Scientist: The target is the CRISPR-associated endoribonuclease Cas2 from Gammaproteobacteria: MAKTTEVIIAYDIEDNKTRTRLFNQLKDVGMISIQKSVMWGRLLPADIKLAKRILSSEIESGNDKVFILVSKLSENAQFYGLAPDFEEYDGHGIF

The starting nanobody, numbered sequentially along its chain, is: DVQLQASGGGSVQAGGSLRLSCVASQNFFLSRSNGWYRQVPGSQRERVALIVNDLSSAAGSVEGRFTISRDNAKNSIYLQMNNLKPEDSAVYYCRATGTEVYWGQGTQVTVSS

Structure prediction before any mutation:
Amino acid sequence: MAKTTEVIIAYDIEDNKTRTRLFNQLKDVGMISIQKSVMWGRLLPADIKLAKRILSSEIESGNDKVFILVSKLSENAQFYGLAPDFEEYDGHGIF
Amino acid sequence: DVQLQASGGGSVQAGGSLRLSCVASQNFFLSRSNGWYRQVPGSQRERVALIVNDLSSAAGSVEGRFTISRDNAKNSIYLQMNNLKPEDSAVYYCRATGTEVYWGQGTQVTVSS
Repeated sequence: MAKTTEVIIAYDIEDNKTRTRLFNQLKDVGMISIQKSVMWGRLLPADIKLAKRILSSEIESGNDKVFILVSKLSENAQFYGLAPDFEEYDGHGIF
Repeated sequence: DVQLQASGGGSVQAGGSLRLSCVASQNFFLSRSNGWYRQVPGSQRERVALIVNDLSSAAGSVEGRFTISRDNAKNSIYLQMNNLKPEDSAVYYCRATGTEVYWGQGTQVTVSS
């Protein structure tokens, strides 16, 4: 069984079309939105490479800000207010 | 606006190969992520393979056996399926993802043991 890694991508992108393209493509890679402009997923190594390729293709220099972080968010983070439902969201196969 | 036409499915014995094709009605694939998904009755669609530019990924269950590719001149993506197994039997759908998301109509693959 191939091992997945928890990945977080957070972005601040001004252009609406670029933001929509990024969101849709990151969902294809297996990520879900856990709050506004923050995506999370359990990704295979090859899918992490695809996510990074999507970022480099969509993000232009200038005012856009994006980071990618590998972290077990589901285990290490504390949530205040409404917490994400990591079990209910399965971004890997439902369309 | 964009129509995706998937083809190339059929029946094959286990261990055999098939090549699926998906053609777009216009030059749509170049700047988008593109993929193949499959669905068995009673299950949800699962991702099989994805390509972004020249970089691709295949699902673990098909790793080393299936390869996605893109031919920009023919406005097409392909799925080369080698060493087919009965559990690969499904309807296969192509998908193109950008500002909008588009699906093909599907093509049946049936693998006999």

All structures and binding outcomes here are computed predictions, not measurements. What does L50K in the binder's CDR2 do?

Colleague: It scores far below the starting sequence. The binder's Leu50 rests against the target's Asp28, Val29 and Leu50, whereas the lysine variant has no reliable pose. Burying a charge in that largely hydrophobic patch is probably costly.

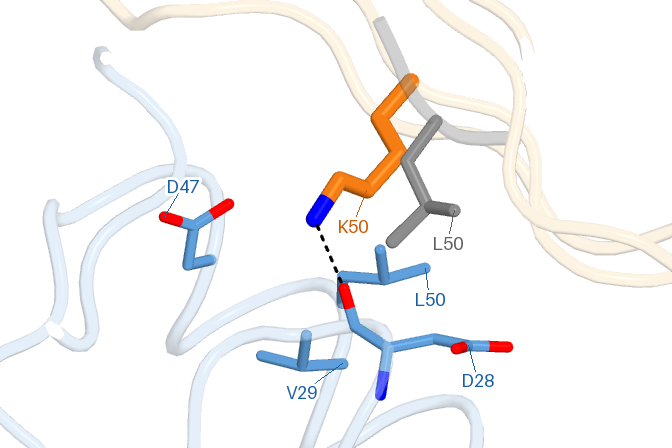
L50K with target Asp28, Val29, Asp47 and Leu50, showing the old side chain in gray, the new in orange and the target in blue. Throughout, dashed lines are the polar contacts of just the one model drawn; some don't hold up in repeat predictions, and the text doesn't count them.

Scientist: What about N53Q, in the same loop?

Colleague: Predicted binding is improved, and this becomes the parent sequence. Asn53 hydrogen-bonds to the target's Ser57. Glutamine instead bonds to the target's Arg53 and lies against it, so its extra length may supply packing as well as a polar contact.

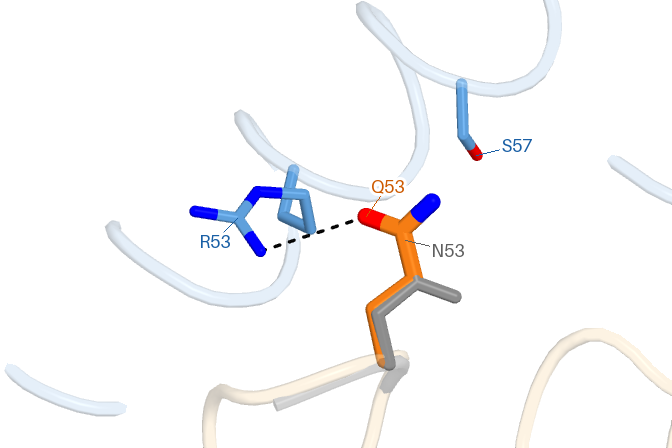
N53Q with target Arg53 and Ser57.

Scientist: And T99V/V101T in CDR3?

Colleague: Predicted binding is essentially unchanged, so neither is kept. Residue 99 trades the target's Thr20 for Lys17 and Arg21, but retains its backbone hydrogen bond to Asn24. Valine and threonine, similar in shape, both touch Asn24 from binder position 101.

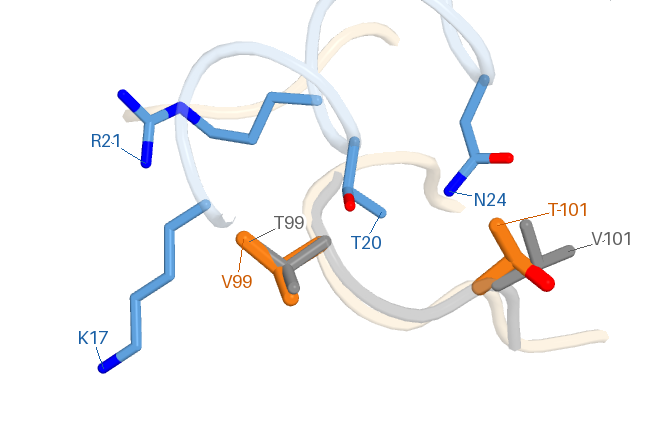
T99V/V101T with target Lys17, Thr20, Arg21 and Asn24.

Scientist: How does F29S/S33T in CDR1 fare?

Colleague: It scores above the parent sequence, and both mutations carry forward. Thr33 keeps serine's backbone bond to the target's Gln25, adds a side-chain bond there, and packs against Asp28 rather than bonding to it. The binder's Arg32 also gains contact with target Arg21. Neither residue at binder position 29 makes a lasting contact, so threonine's added methyl is a plausible cause, though it isn't isolated.

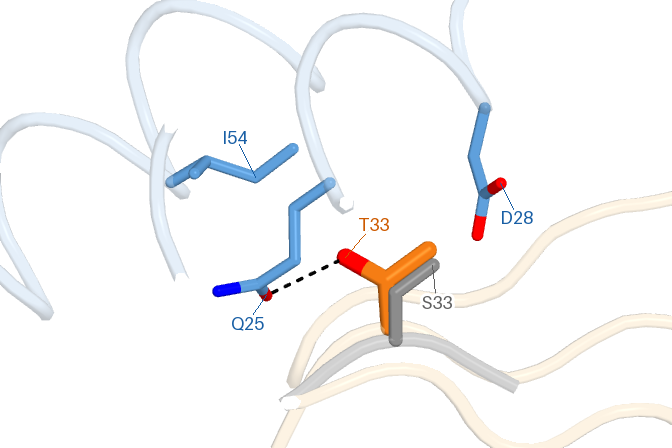
S33T with target Gln25, Asp28 and Ile54.

Scientist: What happens with T97R/T99A in CDR3?

Colleague: The pair is expected to reduce affinity. Thr97 nestles against the target's Asn24, Gln25 and Asp28, hydrogen-bonding to the last. Arginine forms a salt bridge with Asp28 but leaves Gln25, and binder residues 98 and 99 lose their backbone bonds to Asn24. Either mutation might be displacing the loop.

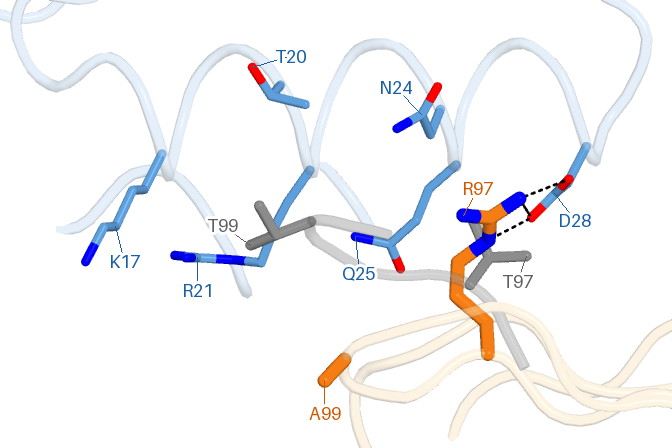
T97R/T99A with target Lys17, Thr20, Arg21, Asn24, Gln25 and Asp28.

Scientist: And G98D, between those positions?

Colleague: It scores level with the parent sequence and isn't adopted. Aspartate preserves glycine's backbone bond to the target's Asn24 and adds contact with Arg21. Glycine is evidently replaceable, but the added contact brings no clear gain.

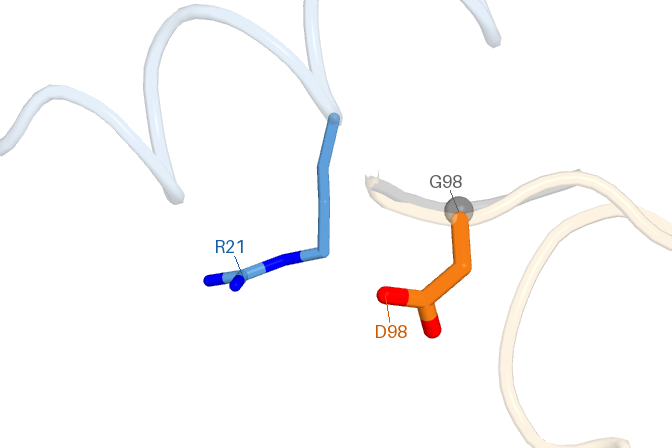
G98D with target Arg21.

Scientist: What about S56T/T99V, spanning CDR2 and CDR3?

Colleague: Predicted binding is unchanged, and the parent sequence stays. Serine or threonine at 56 only grazes the target's Ala46 and Leu50. Val99 again reaches target Lys17 and Arg21 while holding the backbone bond to Asn24, which may matter more than its side chain.

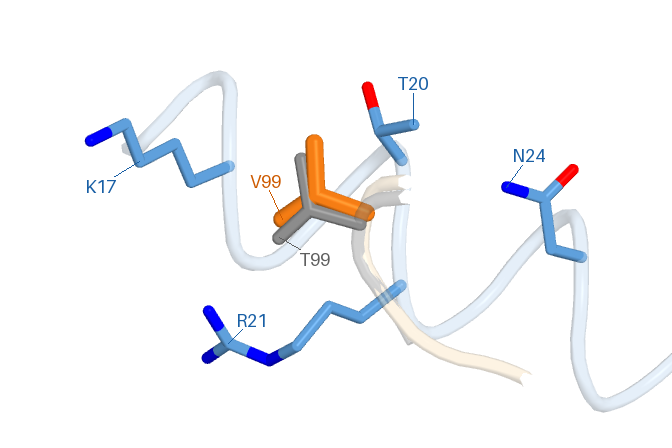
T99V with target Lys17, Thr20, Arg21 and Asn24.

Scientist: How does R95Y, at the base of CDR3, compare?

Colleague: It scores far below the parent sequence. Arg95 forms a salt bridge with the target's Asp28. Tyrosine still touches and hydrogen-bonds to that aspartate, but it is neutral, which suggests that the positive charge matters.

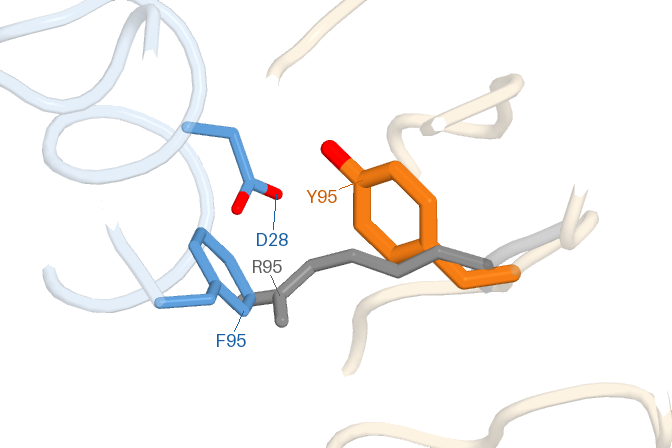
R95Y with target Asp28 and Phe95.

Scientist: And L50F/T97V?

Colleague: This variant is expected to reduce affinity sharply, and it has no dependable pose. Phenylalanine may crowd the patch that leucine fills beside the target's Val29, while valine lacks the hydroxyl Thr97 offers to target Asp28. Their effects can't be separated.

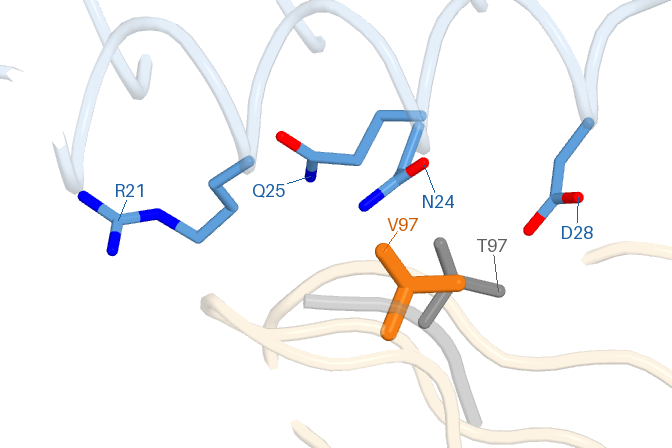
T97V with target Arg21, Asn24, Gln25 and Asp28.

Scientist: What does T33S/G98L do?

Colleague: Predicted binding is greatly reduced, with no convincing placement on the target. The parent sequence uses Thr33 to hold target Gln25, and Gly98 to hold Asn24. Serine works at 33 in the starting design, so suspicion falls on the bulky leucine, though the combination could be responsible.

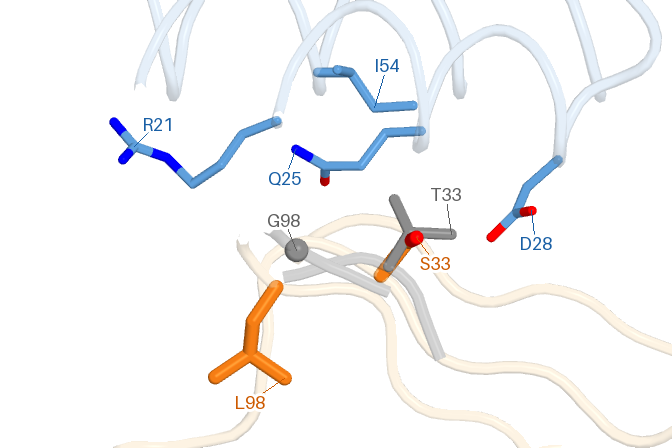
T33S/G98L laid onto the parent sequence's pose, with target Arg21, Gln25, Asp28 and Ile54.

Scientist: And R95Q/G98W, both in CDR3?

Colleague: They score far below the parent sequence, leaving the pose uncertain. Glutamine cannot reproduce arginine's salt bridge to the target's Asp28, and tryptophan adds bulk where the loop meets Asn24. Both could contribute.

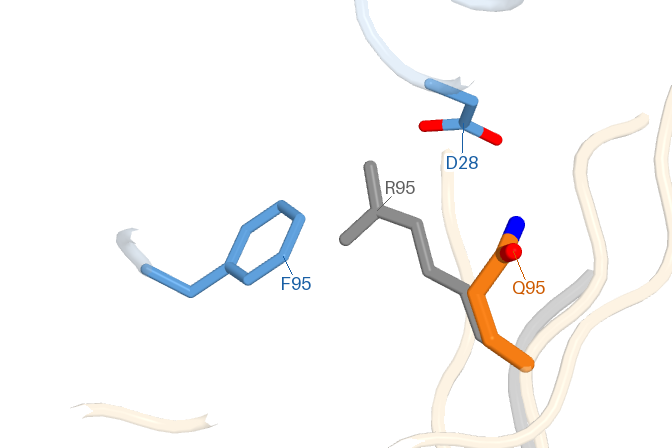
R95Q laid onto the parent sequence's pose, with target Asp28 and Phe95.

Scientist: What about R32H/T99Y, in CDR1 and CDR3?

Colleague: Affinity is expected to stay about the same, so neither carries forward. Arg32 forms a salt bridge with the target's Glu58 but sits near the similarly charged Arg21. Histidine eases that repulsion while making only a hydrogen bond to Glu58, perhaps an even trade. Tyr99 leans on target Lys17 and Thr20 and keeps the backbone bond to Asn24.

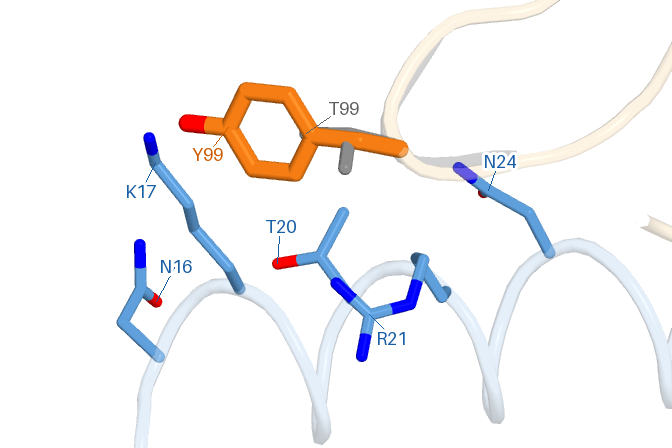
T99Y with target Asn16, Lys17, Thr20, Arg21 and Asn24.

Scientist: And S56T alone?

Colleague: It scores about the same and isn't kept. Like serine, threonine just brushes the target's Ala46 and Leu50, so its methyl seems to have little to grip.

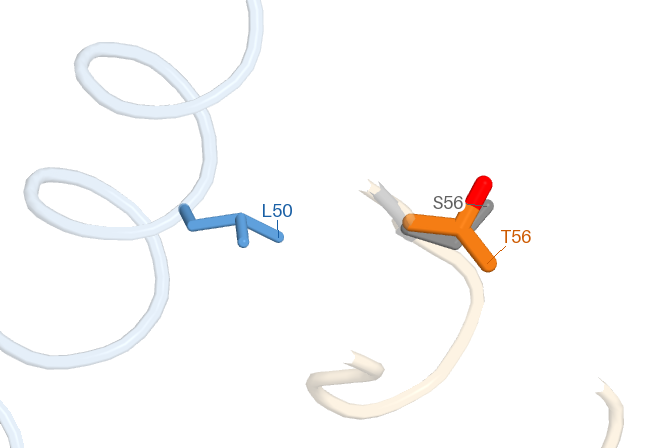
S56T with target Leu50.

Scientist: What about G98W alone?

Colleague: Predicted binding is reduced. Tryptophan hardly reaches the target's Arg21 and loses the backbone bond to Asn24, while the binder's Thr97 also leaves Asn24. Since aspartate is tolerated here, the large ring probably pushes the loop away.

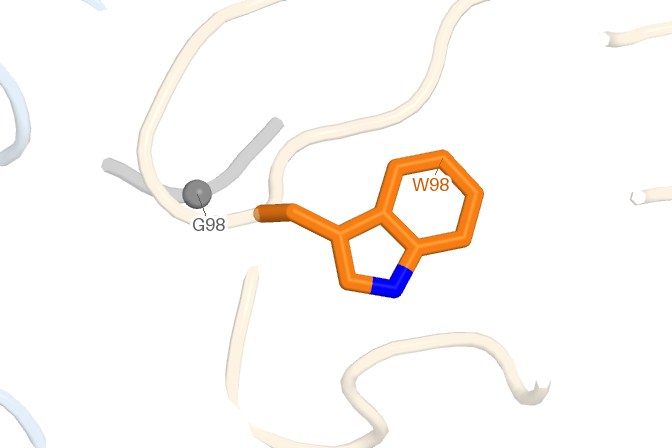
G98W, with the old binder laid onto the new pose and no target residue near enough to draw.

Scientist: How does V52Y in CDR2 fare?

Colleague: It scores on a par with the parent sequence, which stands. Valine sits against the target's Leu50, Arg53 and Ile54. Tyrosine leaves Leu50, extends to Ser57 and hydrogen-bonds to Glu58, but the binder's Arg32 and Thr33 lose contacts with target Gln25. Gains and losses may cancel.

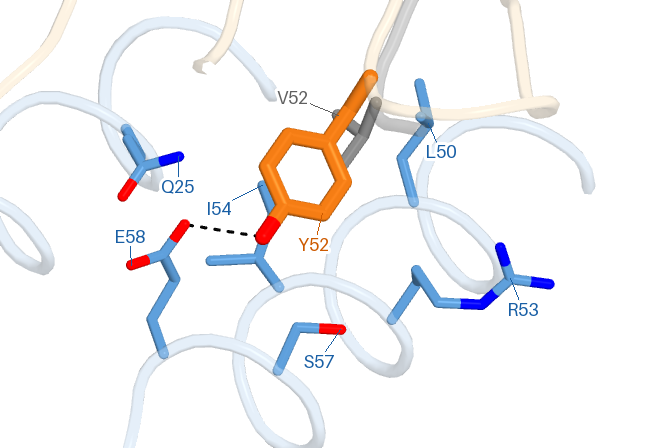
V52Y with target Gln25, Leu50, Arg53, Ile54, Ser57 and Glu58.

Scientist: And L50G/D54Q, in that same loop?

Colleague: Predicted binding is much reduced, and the nanobody docks differently. Glycine removes leucine's packing against the target's Asp28, Val29 and Leu50, and glutamine gives up Asp54's salt bridge to target Arg53. Neither new residue holds a contact, and either loss could explain the move.

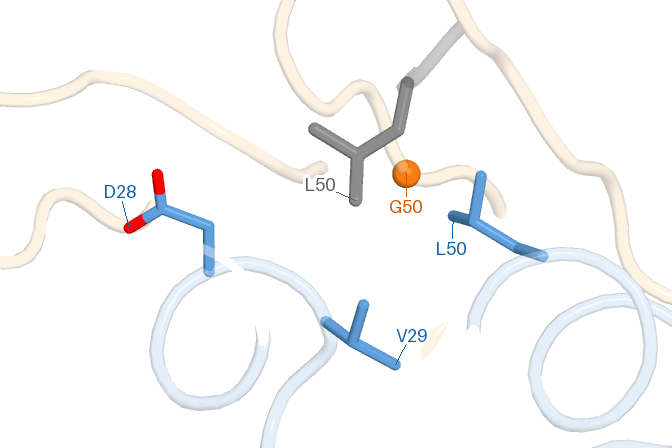
L50G with target Asp28, Val29 and Leu50.

Scientist: What does L50R do?

Colleague: It scores far below the parent sequence, and no trustworthy pose emerges. As with lysine, the nearby target Asp28 doesn't rescue a positive charge. This spot appears to need leucine's hydrophobic fit.

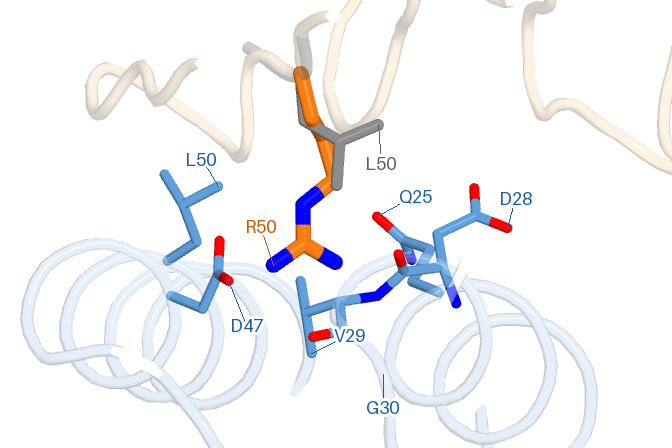
L50R laid onto the parent sequence's pose, with target Gln25, Asp28, Val29, Gly30, Asp47 and Leu50.

Scientist: And T33V/S56L, in CDR1 and CDR2?

Colleague: The pair is expected to reduce affinity substantially. The pose shifts, neither new residue stays in contact, and the binder's Arg32 moves from target Arg21 and Gln25 to Asn24 and Asp28. Valine lacks the hydroxyl that bonds to Gln25, but leucine's bulk at 56 may also contribute.

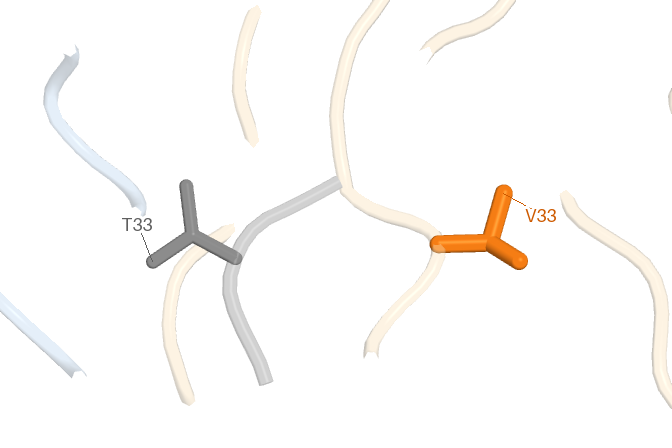
T33V, with the old binder laid onto the new pose and no target residue near enough to draw.

Scientist: What about T97P/G98F in CDR3?

Colleague: It scores far below the parent sequence. Proline loses threonine's hold on the target's Asn24, Gln25 and Asp28, and phenylalanine merely skims Arg21, without glycine's bond to Asn24. A rigid residue beside a bulky one may distort the loop.

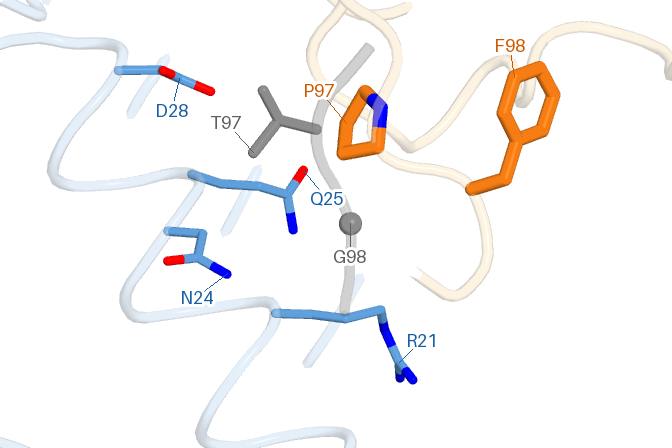
T97P/G98F with target Arg21, Asn24, Gln25 and Asp28.

Scientist: Which design comes out best overall?

Colleague: The one carrying F29S/S33T/N53Q, which scores far above the start and has a confidently predicted interface: DVQLQASGGGSVQAGGSLRLSCVASQNFSLSRTNGWYRQVPGSQRERVALIVQDLSSAAGSVEGRFTISRDNAKNSIYLQMNNLKPEDSAVYYCRATGTEVYWGQGTQVTVSS

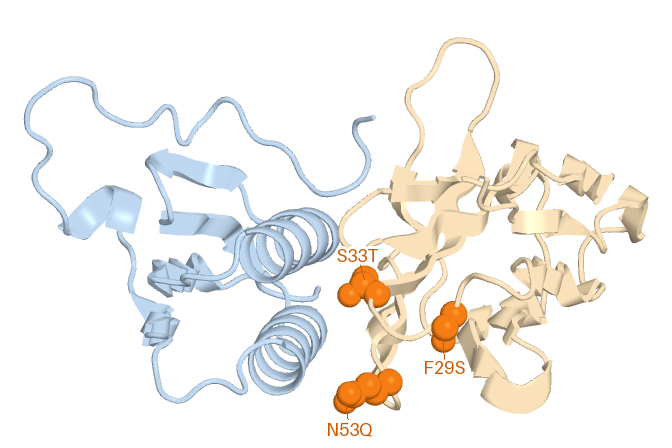
The final complex, with the target pale blue, the binder pale orange and side chains that differ from the start as orange spheres.

Scientist: So what does this target want from a binder?

Colleague: The predictions favor surrounding the target's Asp28 with a positive charge from Arg95 and small hydroxyl-bearing residues, Thr97 and Thr33, the latter also bonding to target Gln25. They favor leucine at binder position 50 against target Val29 and Leu50, and a CDR3 backbone close enough at 98 and 99 to bond to target Asn24.

The target's Arg53 suits glutamine at binder position 53, with Asp54 supplying a salt bridge. The framework contributes too, with Arg47 pairing with target Asp47 and Trp103 resting on target Phe95, though neither is varied here.

Binder positions 32, 52, 99 and 101 look more forgiving, but extra contacts there bring no predicted gain. The predictions argue against a positive charge at binder position 50, losing the charge at 95, and bulky hydrophobic residues at 98.